An antibody approaching this site on a helix-turn-helix domain protein from Rhodobacterales meets an awkward mix of chemistry. Flexible, positively charged arginines lie among small polar groups and a few oily side chains, and any polar group that the binder buries needs a partner to replace the water it loses.

Target sequence: MPDADDALLEAFAKILRKQRTAAGLSQEELAHRAGVSMRYVSLLESRRHQPSLATIHGLCQGLGLSMVELIGAVEAEFSERGQH

Starting antibody Fv: VH: QVQLEQSGAEVKKPGSSVKVSCKASGPISDDSEDSWVRQAPGQGLEWMGRIETDNGKTNYAQKFQGRVTFTADKSTATSYMELRSLKSEDTAVYYCARYDLLTTPGDSEVWGLGTTVTVSS VL: DIVMTQSPLSLPVIPGEPASISCRSSQSLLDRNGNNDLDWYLQKPGQSPQLLIYLASNRASGVPDRFSGSGSGTDFTLTISRVEAEDVGVYYCLQEKSYPPYTFGGGTKLEIK

A model of the two together, with the target as the first chain:
């Protein structure tokens, strides 16, 4: 059974992928804009690493979102998963 | 090319423990992880597990569960692999590999030179 | 655990000729994001392993263009378009698809004829 960190990272991964694809960005394009490696974007969208605040900020800049917008979406997704 | 400095070779008796260190010569990024990989003499590579060096989160290969502990000290840019209850089949070169997830452009992965651990009576 | 099977075990080559190394997984390495979670490493004689290819087809920084990766799902190939003397060593594939362990293939020794 996954712990609470796994469920939160799953929510982050799904929202990141959703926002990236909605912006029309490949993982490589987002990584370039965010100042991270493409491999890291792949790991994050597969819930295989916990991002730092600095990484979250960079991803938001690459997506054209505020940190409040991205984390708010993550929180909503995480709360919805907890109800199921 | 930056390399990871690993602790020196060890000769151990069966039943004892070994702790191998892995230190970067420069600052460690916020989002990095270490993998530990071993190679017995004349054999292939065997992945032992990983540690997120910032938060200490670990994942171990099942065959090492209960015998291995990874730790990290971000303030000294050092991670550690401790293997307990040593057996002769644990004789191997133990590598650490550090993946810097914030390196641009492209991915960067740095390996230590390896630490030889010999388990013999 | 996902079993990784490499072939051939030994690959003697003539310098300047192409070489291909096969890696097959017991389960699909295609993840939900459309990436194949397969990496290629080279261990030159007396050296630590070095990353060549990540996510099946992406060259790591500093890796020459003569190295390329291809394949999807369960079948993957590393191709060297023109083998050079410094390419000798043992090549390993690594899967990063499943939790808990990542697993290496058994290795392919590339050697000069």

All structures and binding changes here come from computer modelling, not measurement. Numbering is sequential along each chain. Binder residues are marked VH or VL, unmarked residues are the target's, and the parent is the best design so far.

## VH D107E + VL L55G

VH Asp107 grazes Ser37 and Arg39, while VL Leu55 brushes Met38 and Ser42. With both mutations applied, the hold on the target should weaken. No reliable pose emerges, and such faint original contacts do not explain the loss.

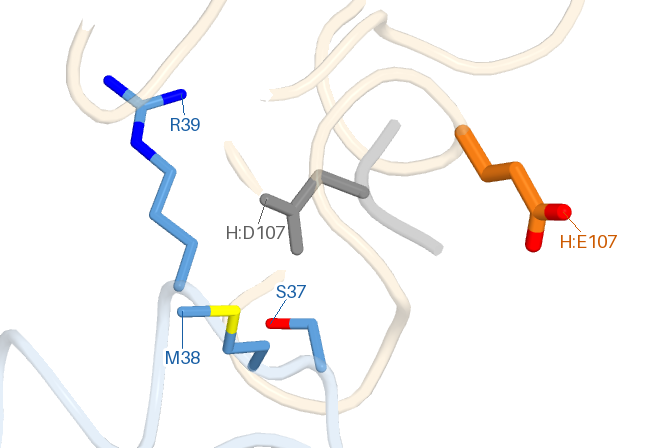
VH D107E on the parent's pose near Ser37, Met38 and Arg39, with the old side chain gray, the new one orange and target residues blue. In every panel, a dashed line is a polar contact in that particular model; only those that persist from model to model count as bonds in the text.

## VH Y99I + L101Y

In CDR-H3, VH Tyr99 hydrogen-bonds to Ser37 and rests against Arg39 and Leu43, while VH Leu101 lies against Tyr40 and His49. This variant is predicted to bind tighter than the parent. VH Ile99 only skims Arg39, but VH Tyr101 spans Tyr40, Leu43 and His49, so a ring may cover this patch better from there. Both mutations carry forward.

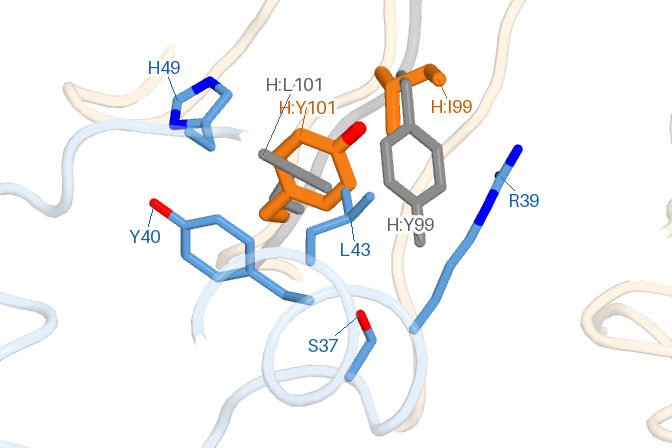
VH L101Y + Y99I beside Arg39, Tyr40, Leu43 and His49.

## VH D31E + Y101L

VH Asp31, in CDR-H1, hydrogen-bonds to Tyr40, Ser52 and Thr55; VH Tyr101 covers the Leu43 patch. Predicted binding goes down. VH Glu31 keeps those side-chain bonds but misses the Ser52 backbone, and VH Leu101 gains bonds to Ser37 but gives up Leu43. Either poorer fit could be responsible.

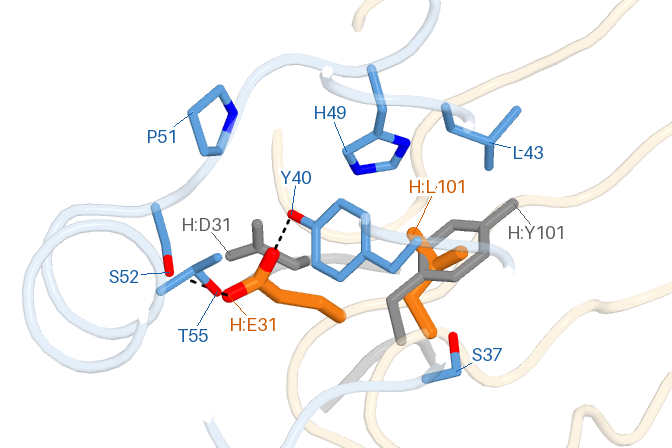
VH D31E + Y101L near Tyr40, Leu43, Ser52 and Thr55.

## VH Y101L + VL R32S

VH Tyr101 contacts Tyr40, Leu43 and His49. VL Arg32, in CDR-L1, pairs with Glu10 and bonds to the Glu45 backbone. The model makes this variant far looser than the parent, with no trustworthy pose. Losing a salt bridge on top of the ring plausibly compounds the damage.

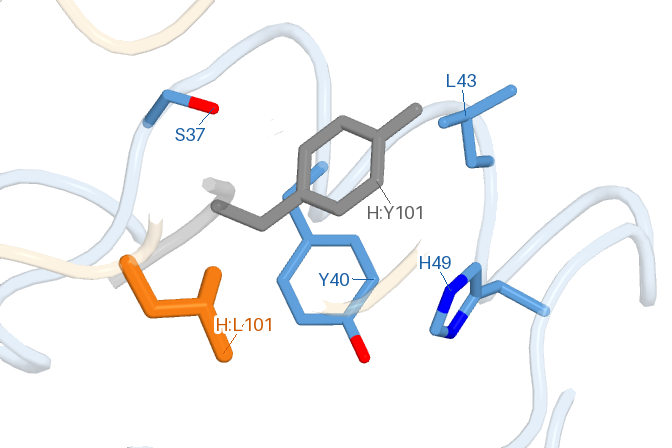
VH Y101L on the parent's pose near Tyr40, Leu43 and His49.

## VH P105L + VL Y99D

VH Pro105 has no lasting target contact, and VL Tyr99, in CDR-L3, leans on Arg48. With these mutations, binding should strengthen. VL Asp99 forms a salt bridge with Arg47, a natural match for this basic loop. VH Leu105 stays clear, but VH Thr103 gains a backbone bond to Ser37, so reshaping CDR-H3 may also help. This becomes the parent.

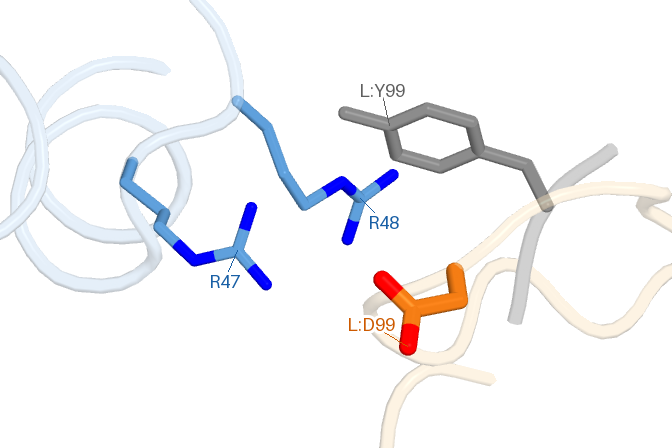
VL Y99D beside Arg47 and Arg48.

## VH E33Y + L102I

VH Glu33 just reaches His49, and VH Leu102 skims Gly35, Val36 and Thr55. Against the parent, predicted binding is much weaker. There is no dependable pose to inspect; crowding by the tyrosine is only a guess.

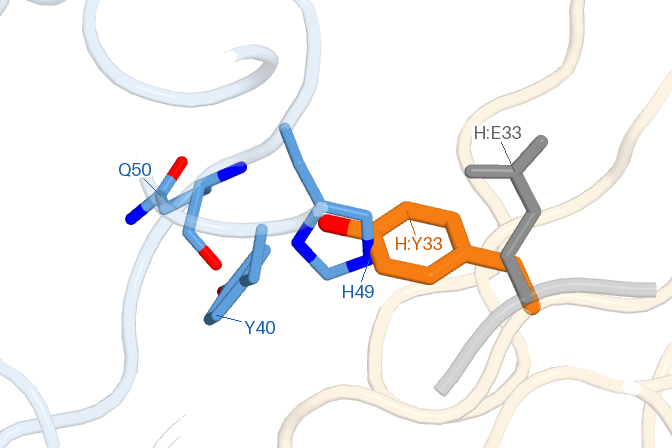
VH E33Y on the parent's pose near Tyr40, His49 and Gln50.

## VH D31V + L102K + VL Y102A

VH Asp31 bonds to Tyr40, Ser52 and Thr55, VH Leu102 sits lightly by Val36, and VL Tyr102 hydrogen-bonds to Arg48. Computed binding falls. VH Val31 only presses against Tyr40, VH Lys102 grazes Gly35, and VL Ala102 loses touch. VH Asp30 takes over bonds to Ser52 and Thr55, apparently too little to offset the missing polar contacts.

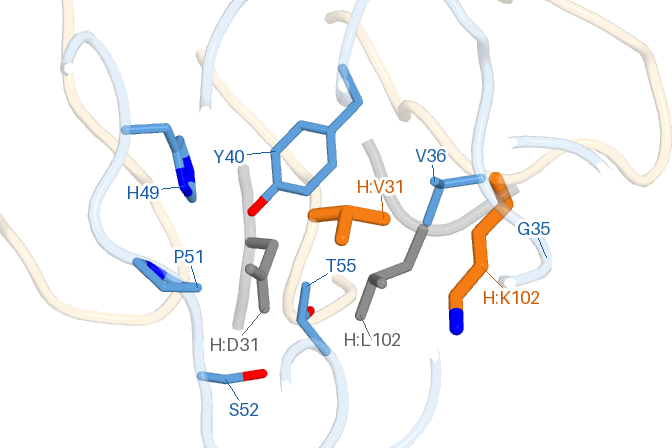
VH D31V + L102K near Gly35, Tyr40, Ser52 and Thr55.

## VH S32Y + VL D31L

VH Ser32 lies at the edge of His49, and VL Asp31 brushes Ser42 and Ser46. The prediction is a far looser complex. The pose shifts: VL Leu31 lands on Tyr40, VH Tyr32 finds no steady partner, and VH Asp31 loses its packing against Tyr40 and Ser52. The added bulk may not fit the original arrangement.

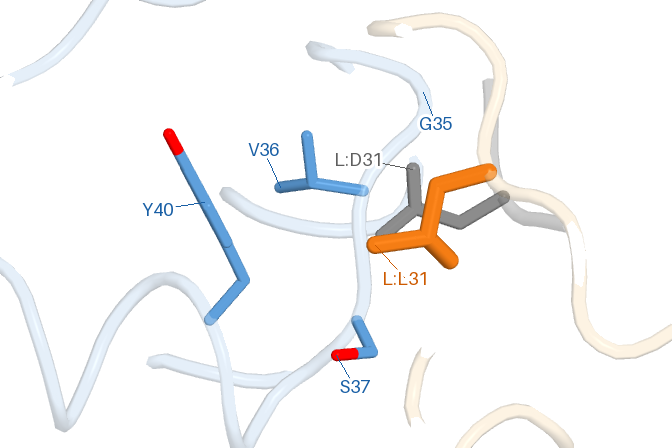
VL D31L near Val36, Ser37 and Tyr40, with the parent laid onto the new pose.

## VH L102F + T104S

VH Leu102 lightly touches Gly35, Val36 and Thr55, while VH Thr104 rests on Gly35. With this pair, binding should stay about the same. VH Phe102 settles against Val36 and Ala54 as VH Ser104 lets go, so gain and loss may cancel. The parent stays.

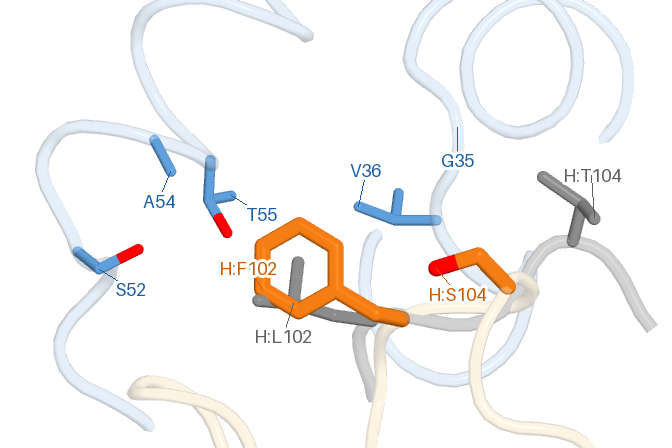
VH L102F + T104S near Gly35, Val36 and Ala54.

## VL N33D + D99V

VL Asn33 bonds to Arg17, Ser46 and the Glu45 backbone, and VL Asp99 pairs with Arg47. Compared with the parent, this variant is predicted to bind far more weakly, and it has no credible pose. Valine cannot keep the salt bridge, a plausible cost, but the two effects cannot be separated.

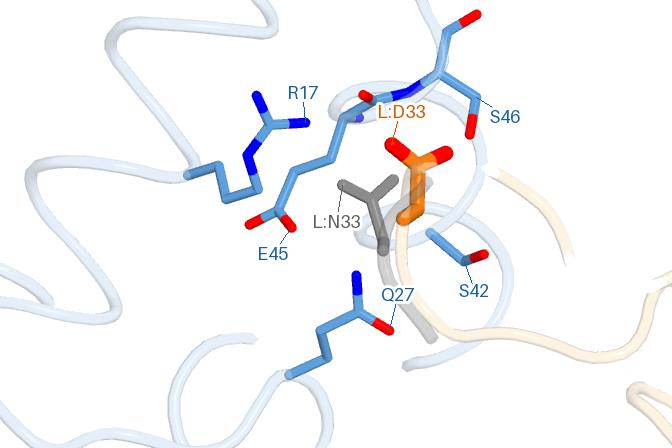
VL N33D on the parent's pose near Arg17, Glu45 and Ser46.

## VL N35L + D37Y

VL Asn35 hydrogen-bonds to Gln27 and Ser42; VL Asp37 now only grazes Arg48. Modelled binding drops. VL Leu35 merely leans on Ser42, and although VL Tyr37 bonds to Ser46, the pose moves and VH Glu52 leaves His49 and Gln50. Leucine probably serves the polar Gln27–Ser42 pair poorly.

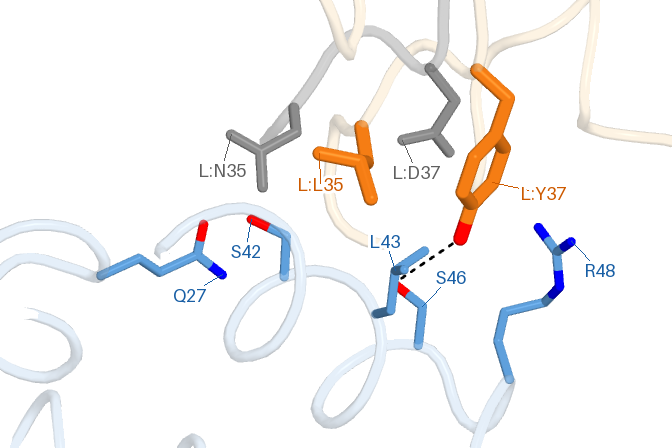
VL D37Y + N35L near Gln27, Ser42 and Ser46.

## VL D31S + D37R

Both aspartates make faint contacts, VL Asp31 with Ser42 and Ser46, VL Asp37 with Arg48. This binder is expected to be tighter than its parent. VL Ser31 has no steady contact, while VL Arg37 bonds to Ser42 despite the like charge of nearby Arg48. VL Asn33 trades Arg17 for the Ser42 backbone. Better bonding around Ser42 may explain the gain, and both mutations are kept.

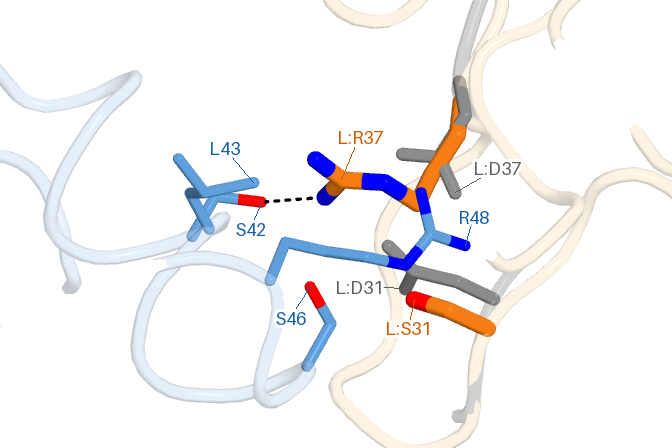
VL D37R + D31S near Ser42, Ser46 and Arg48.

## VL N35E + K97V

VL Asn35 bridges Gln27 and Ser42, and the backbone of VL Lys97 bonds to Arg48. When both change, binding should weaken. VL Glu35 keeps both partners, while VL Val97 loses contact. The cost may be indirect: VL Asn33 releases the Ser42 backbone, and VL Glu96 loses its salt bridge to Arg39.

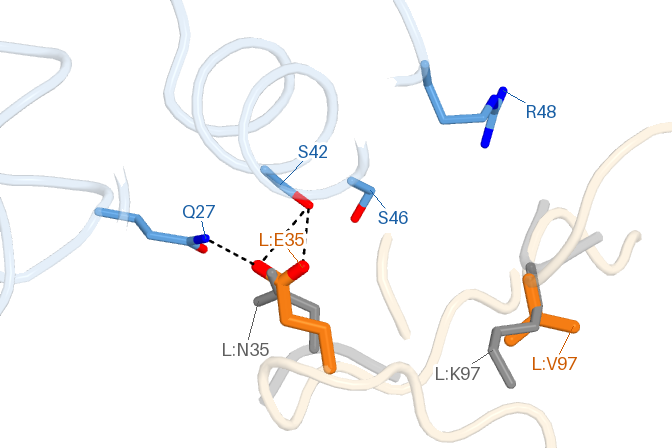
VL N35E + K97V near Gln27, Ser42 and Arg48.

## VH T104S + VL N33D + K97L

VH Thr104 rests on Gly35, VL Asn33 contacts Glu45 and the Ser42 backbone, and VL Lys97 bonds through its backbone to Arg48. The variant comes out tighter than the parent in the model. VH Ser104 and VL Leu97 make no lasting contact, but VL Asp33 bonds to Gln27 and Ser42 and lies against Ser46, perhaps outweighing repulsion from Glu45. N33D fared badly alongside D99V in an earlier parent, so context seems to matter. All three carry forward.

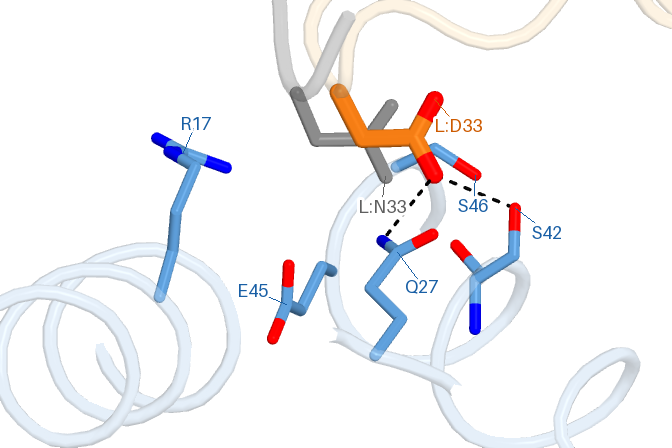
VL N33D among Gln27, Ser42, Glu45 and Ser46.

## VH D31N + L102G

VH Asp31 still bonds to Tyr40, Ser52 and Thr55, and VH Leu102 remains marginal near Val36. Predicted binding declines. Of those bonds, VH Asn31 keeps only the one to Thr55, while VH Gly102 stays peripheral. A short carboxylate seems best suited to these clustered hydroxyls, although glycine may also loosen CDR-H3.

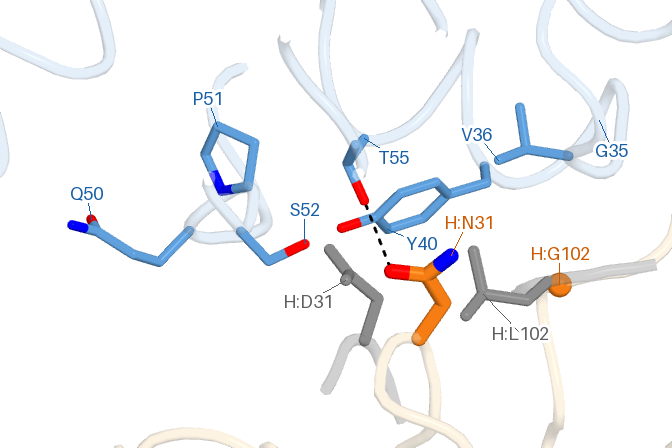
VH D31N + L102G near Val36, Tyr40, Ser52 and Thr55.

## VH T103V + VL L55F

VH Thr103 bonds to the Gly35 backbone and nestles against Val36 and Ser37; VL Leu55 rests on Met38. The computed grip is looser than the parent's. VL Phe55 extends to Arg39 and Ser42, but VH Val103 only skims its old partners. Valine has threonine's shape without its hydroxyl, suggesting that the lost bonding outweighs the extra packing.

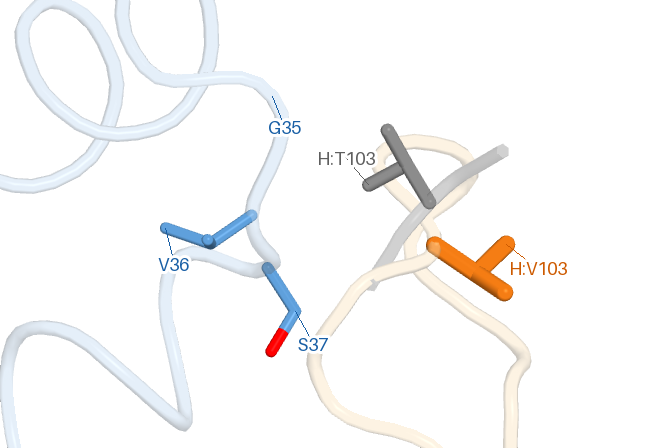
VH T103V beside Gly35, Val36 and Ser37.

## VH E109D + VL D99G

VH Glu109 forms a salt bridge with Arg39, and VL Asp99 with Arg47. With these substitutions, binding should slacken. The shorter VH Asp109 and bare VL Gly99 hardly reach their arginines, and VL Asp39 also loses Arg39. Broken charge pairing is the likely cause.

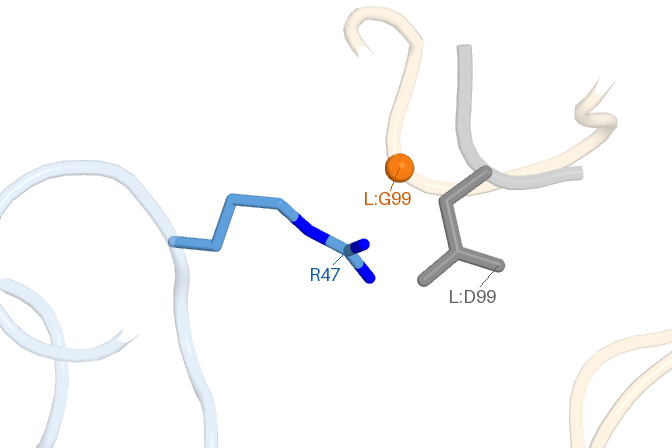
VL D99G beside Arg47.

## VL D39E + Y54Q

VL Asp39 pairs with Arg39, and the framework residue VL Tyr54 lies against the same arginine. Set against the parent, the variant is predicted to bind more weakly. VL Glu39 and VL Gln54 preserve both interactions, so the contacts leave the loss unexplained.

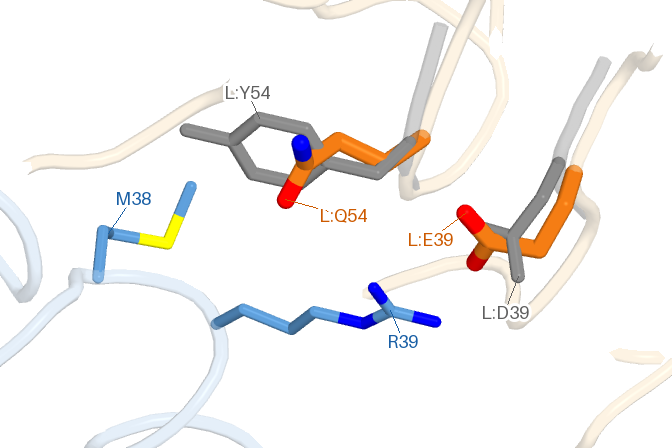
VL Y54Q + D39E near Met38 and Arg39.

## What this target wants

The best design carries VH Y99I + L101Y + T104S + P105L and VL D31S + N33D + D37R + K97L + Y99D. Its modelled interface is confident, and it is predicted to bind far better than the start.

Final sequence: VH: QVQLEQSGAEVKKPGSSVKVSCKASGPISDDSEDSWVRQAPGQGLEWMGRIETDNGKTNYAQKFQGRVTFTADKSTATSYMELRSLKSEDTAVYYCARIDYLTSLGDSEVWGLGTTVTVSS VL: DIVMTQSPLSLPVIPGEPASISCRSSQSLLSRDGNNRLDWYLQKPGQSPQLLIYLASNRASGVPDRFSGSGSGTDFTLTISRVEAEDVGVYYCLQELSDPPYTFGGGTKLEIK

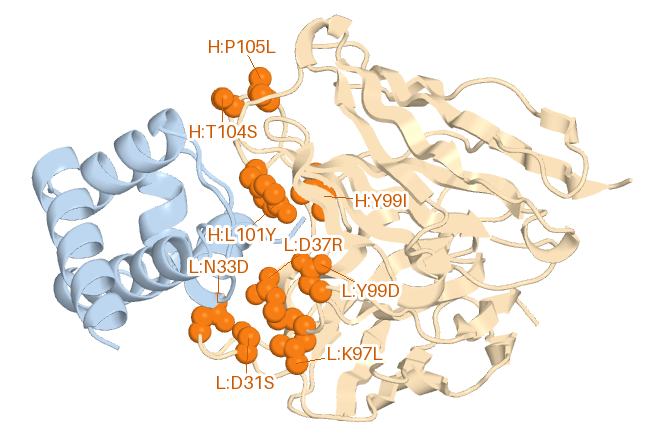
The final complex, with the target pale blue, the binder pale orange and side chains that differ from the start as orange spheres.

Because mutations came in groups, preferences at single positions are inferences. The predictions favor acids facing the arginines: VH Glu109, VL Asp39 and VL Glu96 around Arg39, backed by the ring of VL Tyr54, and VL Asp99 at Arg47. VL Arg32 supplies the opposite charge for Glu10.

They also favor well-placed hydrogen bonds, from VH Asp31 to Tyr40, Ser52 and Thr55, from VH Thr103 to the Gly35 backbone, and from VL Asp33, VL Asn35 and VL Arg37 around Gln27, Ser42 and Ser46. The Tyr40–Leu43 patch appears to prefer an aromatic ring at VH 101.

The modelled outcomes argue against making these polar anchors hydrophobic, adding bulk at VH 32 or VH 33, and assuming that aspartate and glutamate are interchangeable.